# Shaping a minibinder for a bacterial phytanoyl-CoA dioxygenase family protein

The target is a bacterial phytanoyl-CoA dioxygenase family protein.

Target sequence: MPNNEEFQERVVRHERPTHHHLFLIAPDGSMLALDDDGGLALSDEGDDRVIWDRTPGGVRHVATATEVAGNFDADTFTVRMGSEDVAFWLAHGPEKLPSAYLEHLKREGWVCLTCLLTPEIVDGLQRVACTDDYEHLEPDTDSPRVCQHSAVGQAISEPISLWLIRQYIGTRDLHLGHPPNPTSLPPYDGKRRVQGWHADIPYIPSVGGHPVAARDGPIKAVQRNVCVSDFTKQNGATAYKLGSHRTETNPPPEWNPARNGADPVTRPYSGPEADVVEAPAGSIVLYDARTWHRAGFNQTKHRRGAMLMSFQAADVVPKRDTRPACKRLHESGVYHELDCRQQREITELLMNQPDAA

Starting binder: SLELQIMELAFQINNTAFDGDLSEDEKAEIVRALAKEFGKAVKKLKKKGMTKKEAKNVKEFTKMVKHLKSLVVPDD

Folding the sequences together gives this model.
Amino acid sequence: MPNNEEFQERVVRHERPTHHHLFLIAPDGSMLALDDDGGLALSDEGDDRVIWDRTPGGVRHVATATEVAGNFDADTFTVRMGSEDVAFWLAHGPEKLPSAYLEHLKREGWVCLTCLLTPEIVDGLQRVACTDDYEHLEPDTDSPRVCQHSAVGQAISEPISLWLIRQYIGTRDLHLGHPPNPTSLPPYDGKRRVQGWHADIPYIPSVGGHPVAARDGPIKAVQRNVCVSDFTKQNGATAYKLGSHRTETNPPPEWNPARNGADPVTRPYSGPEADVVEAPAGSIVLYDARTWHRAGFNQTKHRRGAMLMSFQAADVVPKRDTRPACKRLHESGVYHELDCRQQREITELLMNQPDAA
Amino acid sequence: SLELQIMELAFQINNTAFDGDLSEDEKAEIVRALAKEFGKAVKKLKKKGMTKKEAKNVKEFTKMVKHLKSLVVPDD
């Protein structure tokens, strides 16, 4: 690498956790909680009442050590609530409270949910992206990615990150801005322009009384970048500018190379105080669509897998219609590999397109 | 309505310039066409007459569009 002494890059490294707590997911995305009276209830708070560990006879509430008896059956846990047995889906949870991640997202404009996806889902995503152990394969461009492996739908419907997105935007009424695409960042070849600093929803002054990207305006979208491969500085991990989602400005133009100017290969992450976010495969990075970010340069000889998704409020016009991909999915064998919660979630996200725009 | 159209064109240009699924030639072609429509809409609003607020907003959108073009459209 050429000399880069004039850059001040900060690397925020996330390590693979040694333990994942268990979260118990109701059909509506709320979570089984142990309330202060020792009773079982459903909660949307994401605090220490919703965090469990598996035991031989059921689950143990992490904060109180209270044990609750119940039965595991494949991907569900059934527990007695009042006079009825109620089944919950199991979620592989993060190390910290979901509410702590939500507060981080509100404050900084991004958050990393480390290794939230299982190794099996990661393997499936890598196969679709043709990265890691699957670098010998060529991507299938003839069918929607959601139809190529159940891991794509499983990642889209991951319940903890969906909870966080819905809480952050403040509504369940969401859609995807484009079909999900596990893809790869190829080794930098010295010629290809790398995506520079931008916000996906840039600051724009309010027009006709409708605030678009004002600091205190409604939140319009959350982007979700799945680490299909490990993300490192060396392989072009995404950089973010902390707190930029709350500014009433856009990235300075000089942070981006002009089309006819030299690509600043000597400065892989332009702009002072850039935060390069490193995370293991299976991690999910969420960021406010207003947060300034950029891709880095992949300086390795291997393709690096990623899957970016845009979760949008009802009044945001998507880049691409996702309904054709959903119809193809419903007709595929892949759809039947998803559980009923996953089927409901992905169908809702793909079919809930806004009316004419 | 013209101000909203101008805003929507600027937003579309931004989304196109940073679309990871488009080739550099596709970005240049689409942004060039959208910038032409942006210019037409700005001309129409100028002829109709602009408030002080509209003039300020159009200046910001024009600055944004000029910058975005410089990222993806070759110089003449």
């Amino acid at each position: 690498m050429p000399n880069n002494e004039e850059f001040q890059e900060r690397v925020v490294r996330h390590e693979r956790p040694t333990h994942h707590h268990l979260f118990l997911i109701a059909p509506d995305g709320s979570m089984l909680a142990l309330d202060d009276d020792g009773g079982l209830a459903l909660s949307d708070e994401g605090d220490d009442r919703v965090i469990w560990d598996r035991t031989p006879g059921g689950v143990r509430h992490v904060a109180t050590a209270t044990e609750v008896a119940g039965n595991f059956d494949a991907d569900t846990f059934t527990v007695r609530m009042g006079s009825e047995d109620v089944a919950f889906w199991l979620a592989h949870g993060p190390e910290k409270l979901p509410s702590a991640y939500l507060e981080h997202l509100k404050r900084e404009g991004w958050v990393c949910l480390t290794c939230l996806l299982t190794p099996e889902i990661v393997d499936g995503l890598q196969r679709v992206a043709c990265t890691d152990d699957y670098e010998h394969l060529e991507p299938d461009t003839d069918s929607p990615r959601v139809c190529q492996h159940s891991a794509v739908g499983q990642a889209i419907s991951e319940p903890i990150s969906l909870w966080l997105i819905r809480q952050y935007i403040g509504t369940r009424d969401l859609h995807l801005g484009h079909p999900p695409n596990p893809t790869s960042l190829p080794p930098y070849d010295g010629k290809r322009r790398v995506q520079g600093w931008h916000a996906d929803i840039p600051y724009i002054p309010s027009v006709g009384g409708h605030p678009v990207a004002a600091r205190d305006g409604p939140i319009k979208a959350v982007q979700r970048n799945v680490c299909v491969s490990d993300f490192t500085k060396q392989n072009g991990a995404t950089a973010y500018k902390l707190g930029s989602h709350r500014t009433e400005t856009n990235p300075p133009p000089e942070w981006n190379p002009a089309r006819n100017g030299a690509d600043p290969v000597t400065r892989p992450y332009s702009g002072p105080e850039a935060d390069v976010v490193e995370a293991p495969a299976g991690s999910i990075v969420l960021y406010d669509a207003r947060t300034w970010h950029r891709a880095g340069f992949n300086q390795t000889k291997h393709r690096r897998g990623a899957m970016l998704m845009s979760f949008q409020a009802a009044d945001v016009v998507p880049k691409r219609d996702t309904r054709p991909a959903c119809k193809r999915l419903h007709e595929s064998g892949v759809y039947h590999e998803l559980d009923c919660r996953q089927q409901r979630e992905i169908t809702e996200l793909l079919m809930n397109q806004p009316d004419a725009a | 309505s013209l101000e909203l159209q101008i805003m929507e064109l600027a937003f579309q240009i931004n989304n196109t310039a940073f679309d990871g699924d488009l080739s550099e030639d596709e970005k240049a072609e689409i942004v060039r066409a959208l910038a032409k429509e942006f210019g037409k809409a700005v001309k129409k609003l100028k002829k109709k007459g602009m408030t002080k607020k509209e003039a300020k907003n159009v200046k910001e959108f024009t600055k944004m569009v000029k910058h975005l073009k410089s990222l993806v459209v070759p110089d003449d």

All structures and binding effects here are computed rather than measured, so they may be mistaken.

## 1. M7G and E54D

The binder's M7, in helix 1, grazes target V212, while its E54, in helix 3, has no lasting partner. What happens when both shrink?

The modelled interface improves greatly, and this variant becomes the current lead. G7 only brushes target I204 and H210, and D54 still lacks a partner. Binder F61 replaces E60 against target P205, while binder V72 loses a backbone hydrogen bond to target R259. Removing the methionine may let the helices settle better, but neither substitution can be credited alone.

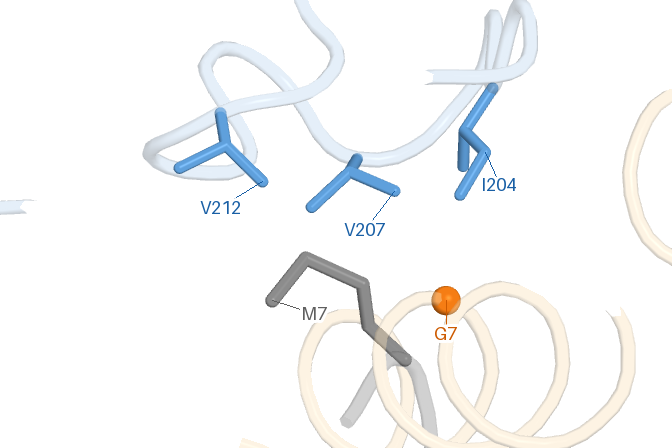
M7G near target I204, V207 and V212, with the old side chain gray, the new one orange and target residues blue. Dashes in these pictures mark polar contacts in a single prediction; the text counts only contacts that most of the models share.

## 2. F18I

In binder helix 1, F18 rests against target Q195 and H198, and its backbone hydrogen-bonds to Q195. Can isoleucine do the same job?

The modelled interface deteriorates sharply, so F18 stays. The variant cannot be placed reliably on the target. Hydrophobicity alone seems insufficient, perhaps because a branched side chain cannot reproduce the flat face of a ring.

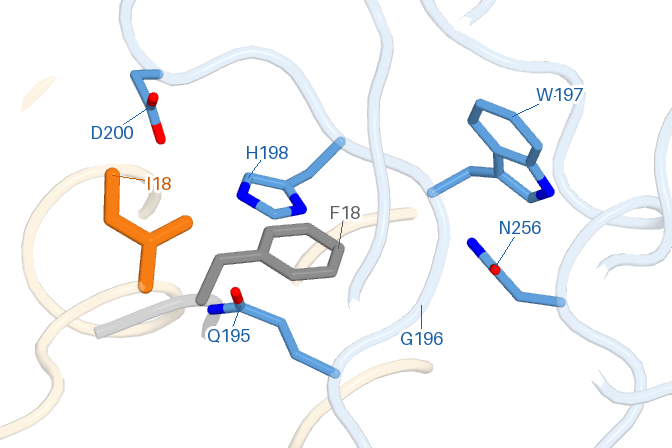
F18I beside target Q195, G196, W197 and H198.

## 3. L71K

Binder L71, late in helix 3, lies against target N256. How does lysine fare beside this polar neighbor?

A large deterioration of the modelled interface follows, and leucine is retained. K71 finds no consistent partner, and the binder sits differently on the target. A flexible, charged side chain probably favors water over the snug contact that leucine provides.

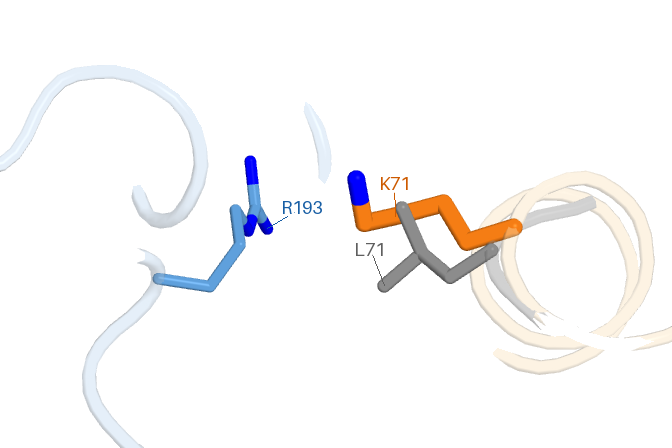
L71K near target R193, with the earlier binder superimposed on the variant's pose.

## 4. N57V and L71W

In binder helix 3, N57 skims target P205 and S206, and L71 meets target N256. What if they become valine and tryptophan?

The modelled interface deteriorates severely, and both substitutions are dropped. Yet V57 presses against target P205, W71 spreads over target V194, N256 and P257, and binder L4 reaches target G209. These added contacts do not explain the result, and the two substitutions' effects cannot be separated.

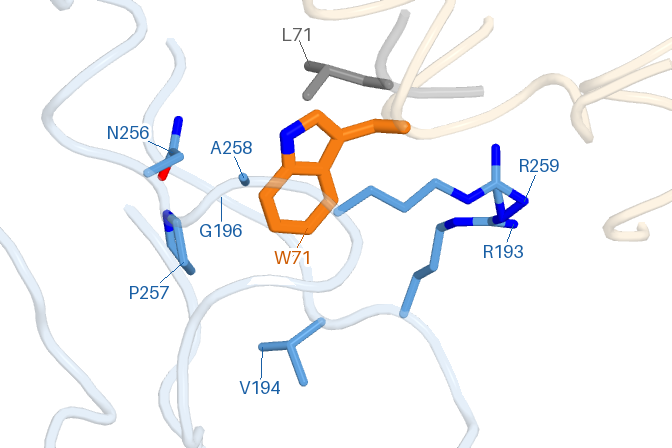
L71W among target V194, N256, P257 and R259.

## 5. G7W and F18S

Binder G7 sits just within reach of target I204 and H210, while F18 leans on target Q195 and H198. What comes of enlarging the first and shrinking the second?

This round makes the modelled interface deteriorate greatly, leaving the current lead in place. No dependable binding arrangement emerges. Losing the aromatic ring could be enough, given round 2, but tryptophan might also crowd position 7.

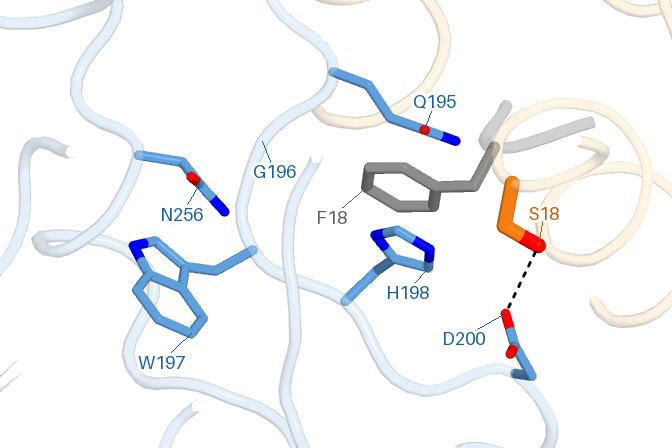
F18S beside target Q195, G196, W197 and H198.

## 6. H67N

From binder helix 3, H67 contacts target P253 and N256. Does the smaller asparagine suit this spot?

The modelled interface deteriorates, so histidine remains. N67 still meets P253 and even hydrogen-bonds to N256, but binder F18 loses its backbone bond to target Q195. The local gain may come at the cost of a shift elsewhere.

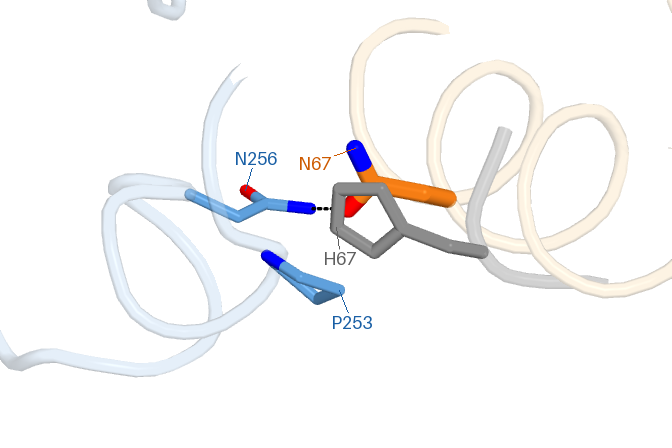
H67N with target P253 and N256.

## 7. M64F

Binder M64, also in helix 3, sits against target P202. What does an aromatic ring do here?

With phenylalanine the modelled interface improves, and M64F joins the current lead. F64 keeps the P202 contact and extends to target N250, while binder F18 picks up target G196. Aromatic faces often pair well with proline, and the stiffer side chain probably covers this patch more fully.

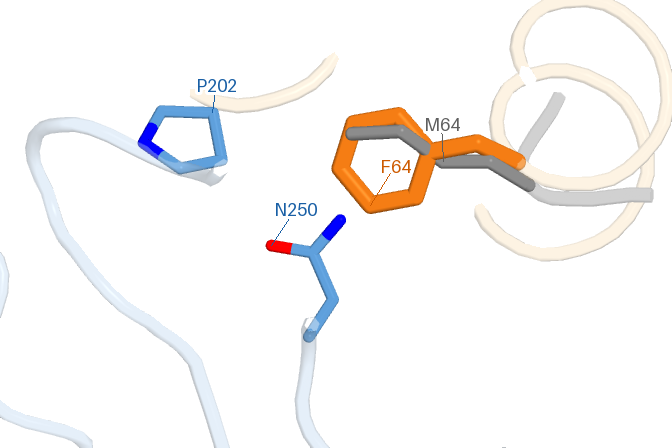
M64F with target P202 and N250.

## 8. L4A

Near the start of binder helix 1, L4 makes glancing contact with target H210. Does trimming it to alanine matter?

The modelled interface is essentially unchanged, and the current lead keeps L4. A4 nestles against H210, suggesting that this position can manage with little bulk.

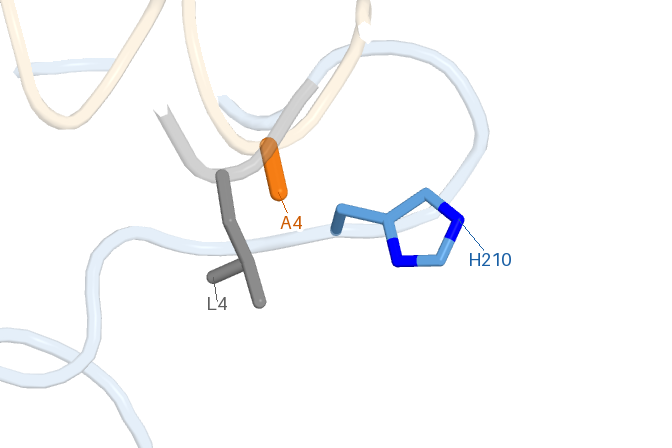
L4A next to target H210.

## 9. F18H

Binder F18 now touches target Q195, G196 and H198. Can histidine's ring stand in for it?

Here the modelled interface deteriorates, and the substitution is set aside. H18 preserves the backbone bond to Q195 and the contact with H198, but no longer lies snugly against Q195 or G196. Binder E8 and F11 gain target H210, while binder D54, N57 and V58 lose the contacts they make in the current lead with target G208, S206 and V207, respectively. A smaller, more polar ring may seat the whole binder less well.

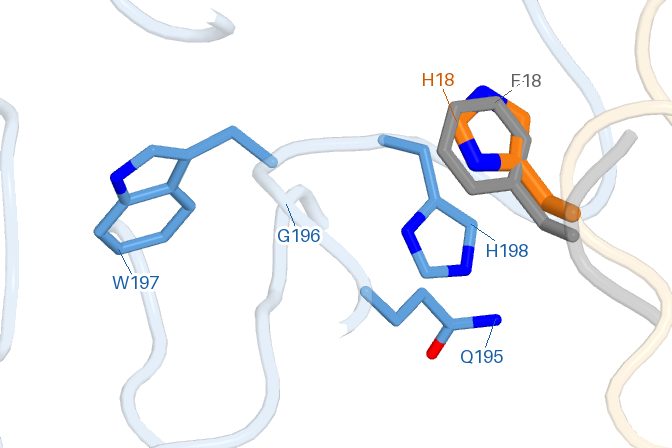
F18H beside target Q195, G196, W197 and H198.

## 10. F61L

In binder helix 3, F61 covers target I204, P205 and V207. What follows when leucine replaces the ring?

The modelled interface improves, and F61L is carried forward. L61 holds I204 and P205 but gives up V207. Binder L4 and E8 now reach target V212 and binder F11 reaches target A214, although F18 loses target G196. Less bulk at position 61 may let helix 1 fit more closely against this target loop.

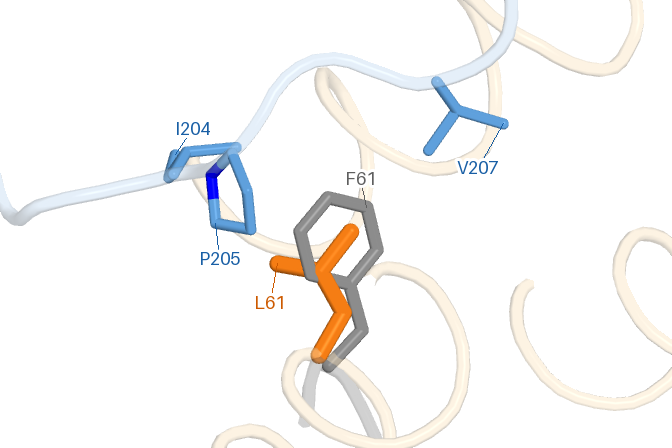
F61L with target I204, P205 and V207.

## 11. F11Y and D21E

Binder F11 lies among target I201, P202, I204 and A214. D21, in a binder loop, hydrogen-bonds to target N181 and forms a salt bridge with target R320. What do two conservative substitutions change?

Overall the modelled interface holds level, and neither is adopted. Y11 contacts target I201, P202 and V212. E21 keeps the salt bridge and touches N181 without the hydrogen bond, while binder D19 loses its salt bridge to target K319. Preserving the ring and the charge may suffice, though opposing effects could also cancel.

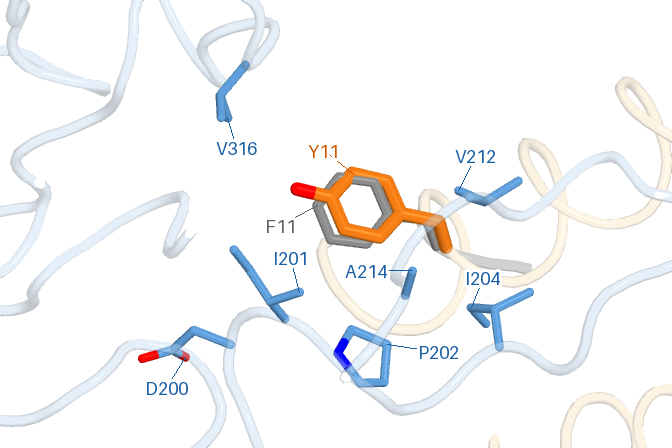
F11Y among target I201, P202, I204, V212 and A214.

## 12. E60W

Binder E60, in helix 3, only brushes target Y203 and P205. How does the much larger tryptophan compare?

Little changes in the quality of the modelled interface, so E60 stays. W60 settles against both residues, and binder F18 gains target G196 and W197. However, binder L4 and E8 lose target V212, and F11 loses target A214. The gains and losses plausibly offset each other.

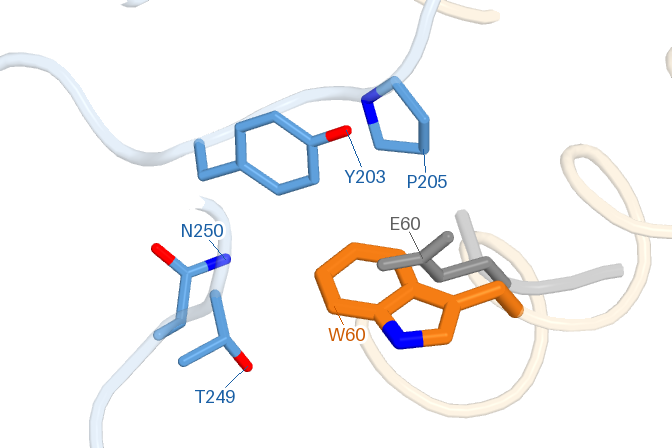
E60W with target Y203, P205, T249 and N250.

## 13. E24D

From binder helix 2, E24 forms a salt bridge with target R259. Does the length of the acid matter?

The modelled interface neither improves nor deteriorates appreciably, and E24 is kept. D24 merely skims target R193 and R259. The lost bridge may contribute little, as is common for charge pairs that compete with water.

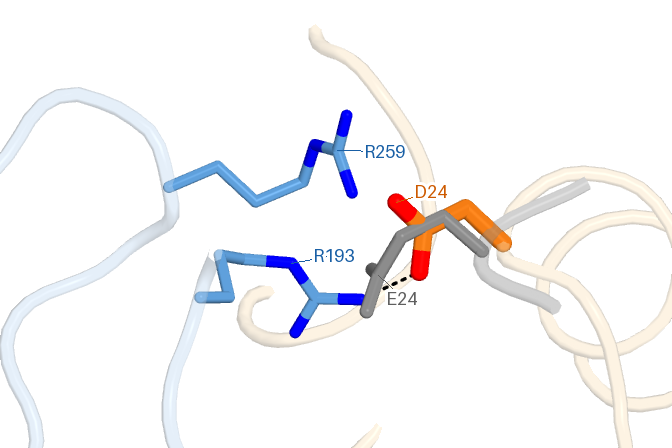
E24D with target R193 and R259.

## 14. E24V

What if binder E24, still paired with target R259, gives way to uncharged valine?

Again the modelled interface is about as good as before, and the current lead stands. V24 grazes R259, and binder L4 slips off target V212. Together with the previous round, this suggests that the charge is dispensable.

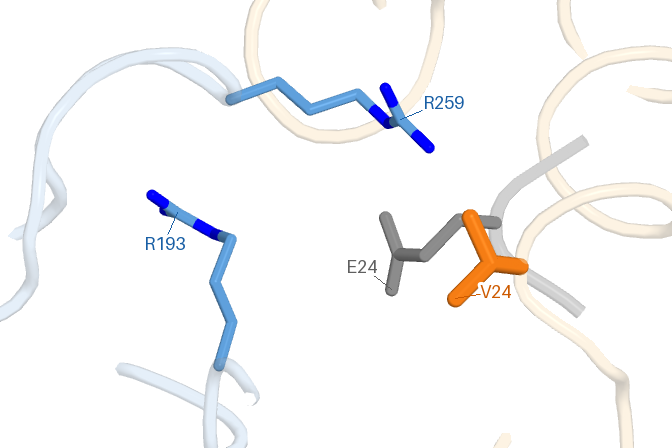
E24V with target R193 and R259.

## 15. F18Y

Binder F18 rests on target Q195 and H198, with its backbone bonded to Q195. What does adding a hydroxyl to its ring do?

The modelled interface holds steady, so phenylalanine remains. Y18 preserves those contacts and adds a hydrogen bond to target N256. The six-membered aromatic ring appears to be what counts, and the new bond may only repay the cost of taking the hydroxyl out of water.

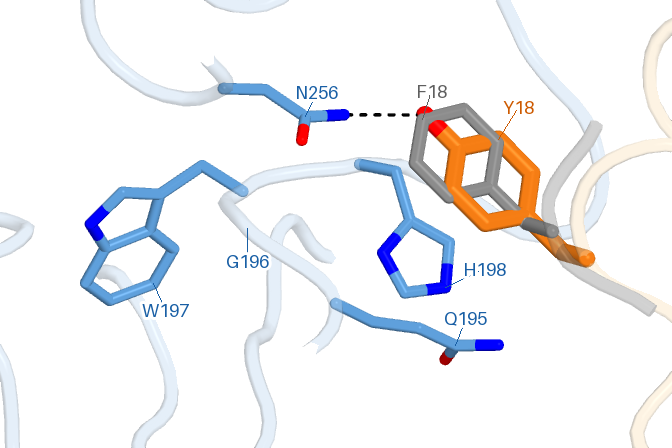
F18Y beside target Q195, G196, W197, H198 and N256.

## What this target wants from a binder

The best design overall comes from round 10 and carries M7G, E54D, F61L and M64F. Its interface is confidently predicted and, in the model, greatly improved over the start.

Final binder: SLELQIGELAFQINNTAFDGDLSEDEKAEIVRALAKEFGKAVKKLKKKGMTKKDAKNVKELTKFVKHLKSLVVPDD

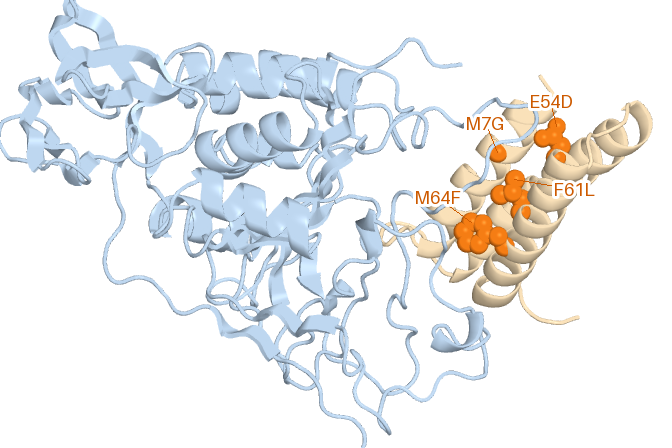
The whole final complex, with the target pale blue, the binder pale orange and side chains that differ from the start as orange spheres.

The predictions favor a binder whose first and third helices lay well-fitted side chains against the target's loops. Binder position 18 is best served by phenylalanine or tyrosine against target Q195 and H198. Along the target's stretch from I201 to P205, the models favor phenylalanine at binder position 64 and leucine at 61, with an aromatic ring at 11 alongside. They also prefer histidine to asparagine at 67, against target P253, and leucine at 71, against target N256. Glycine at 7 and aspartate at 54 are supported only as a pair.

Around this core, binder N14 hydrogen-bonds to the backbone of target A199, and binder D19 and D21 offer negative charge to target K319 and R320, although none is tested alone. Binder positions 4, 24 and 60 tolerate the substitutions tried.

The predictions argue against isoleucine or histidine at 18, lysine at 71, and the combinations G7W with F18S and N57V with L71W. They favor side chains sized to let both helices settle together, since an extra local contact can leave predicted binding unchanged or even accompany a loss.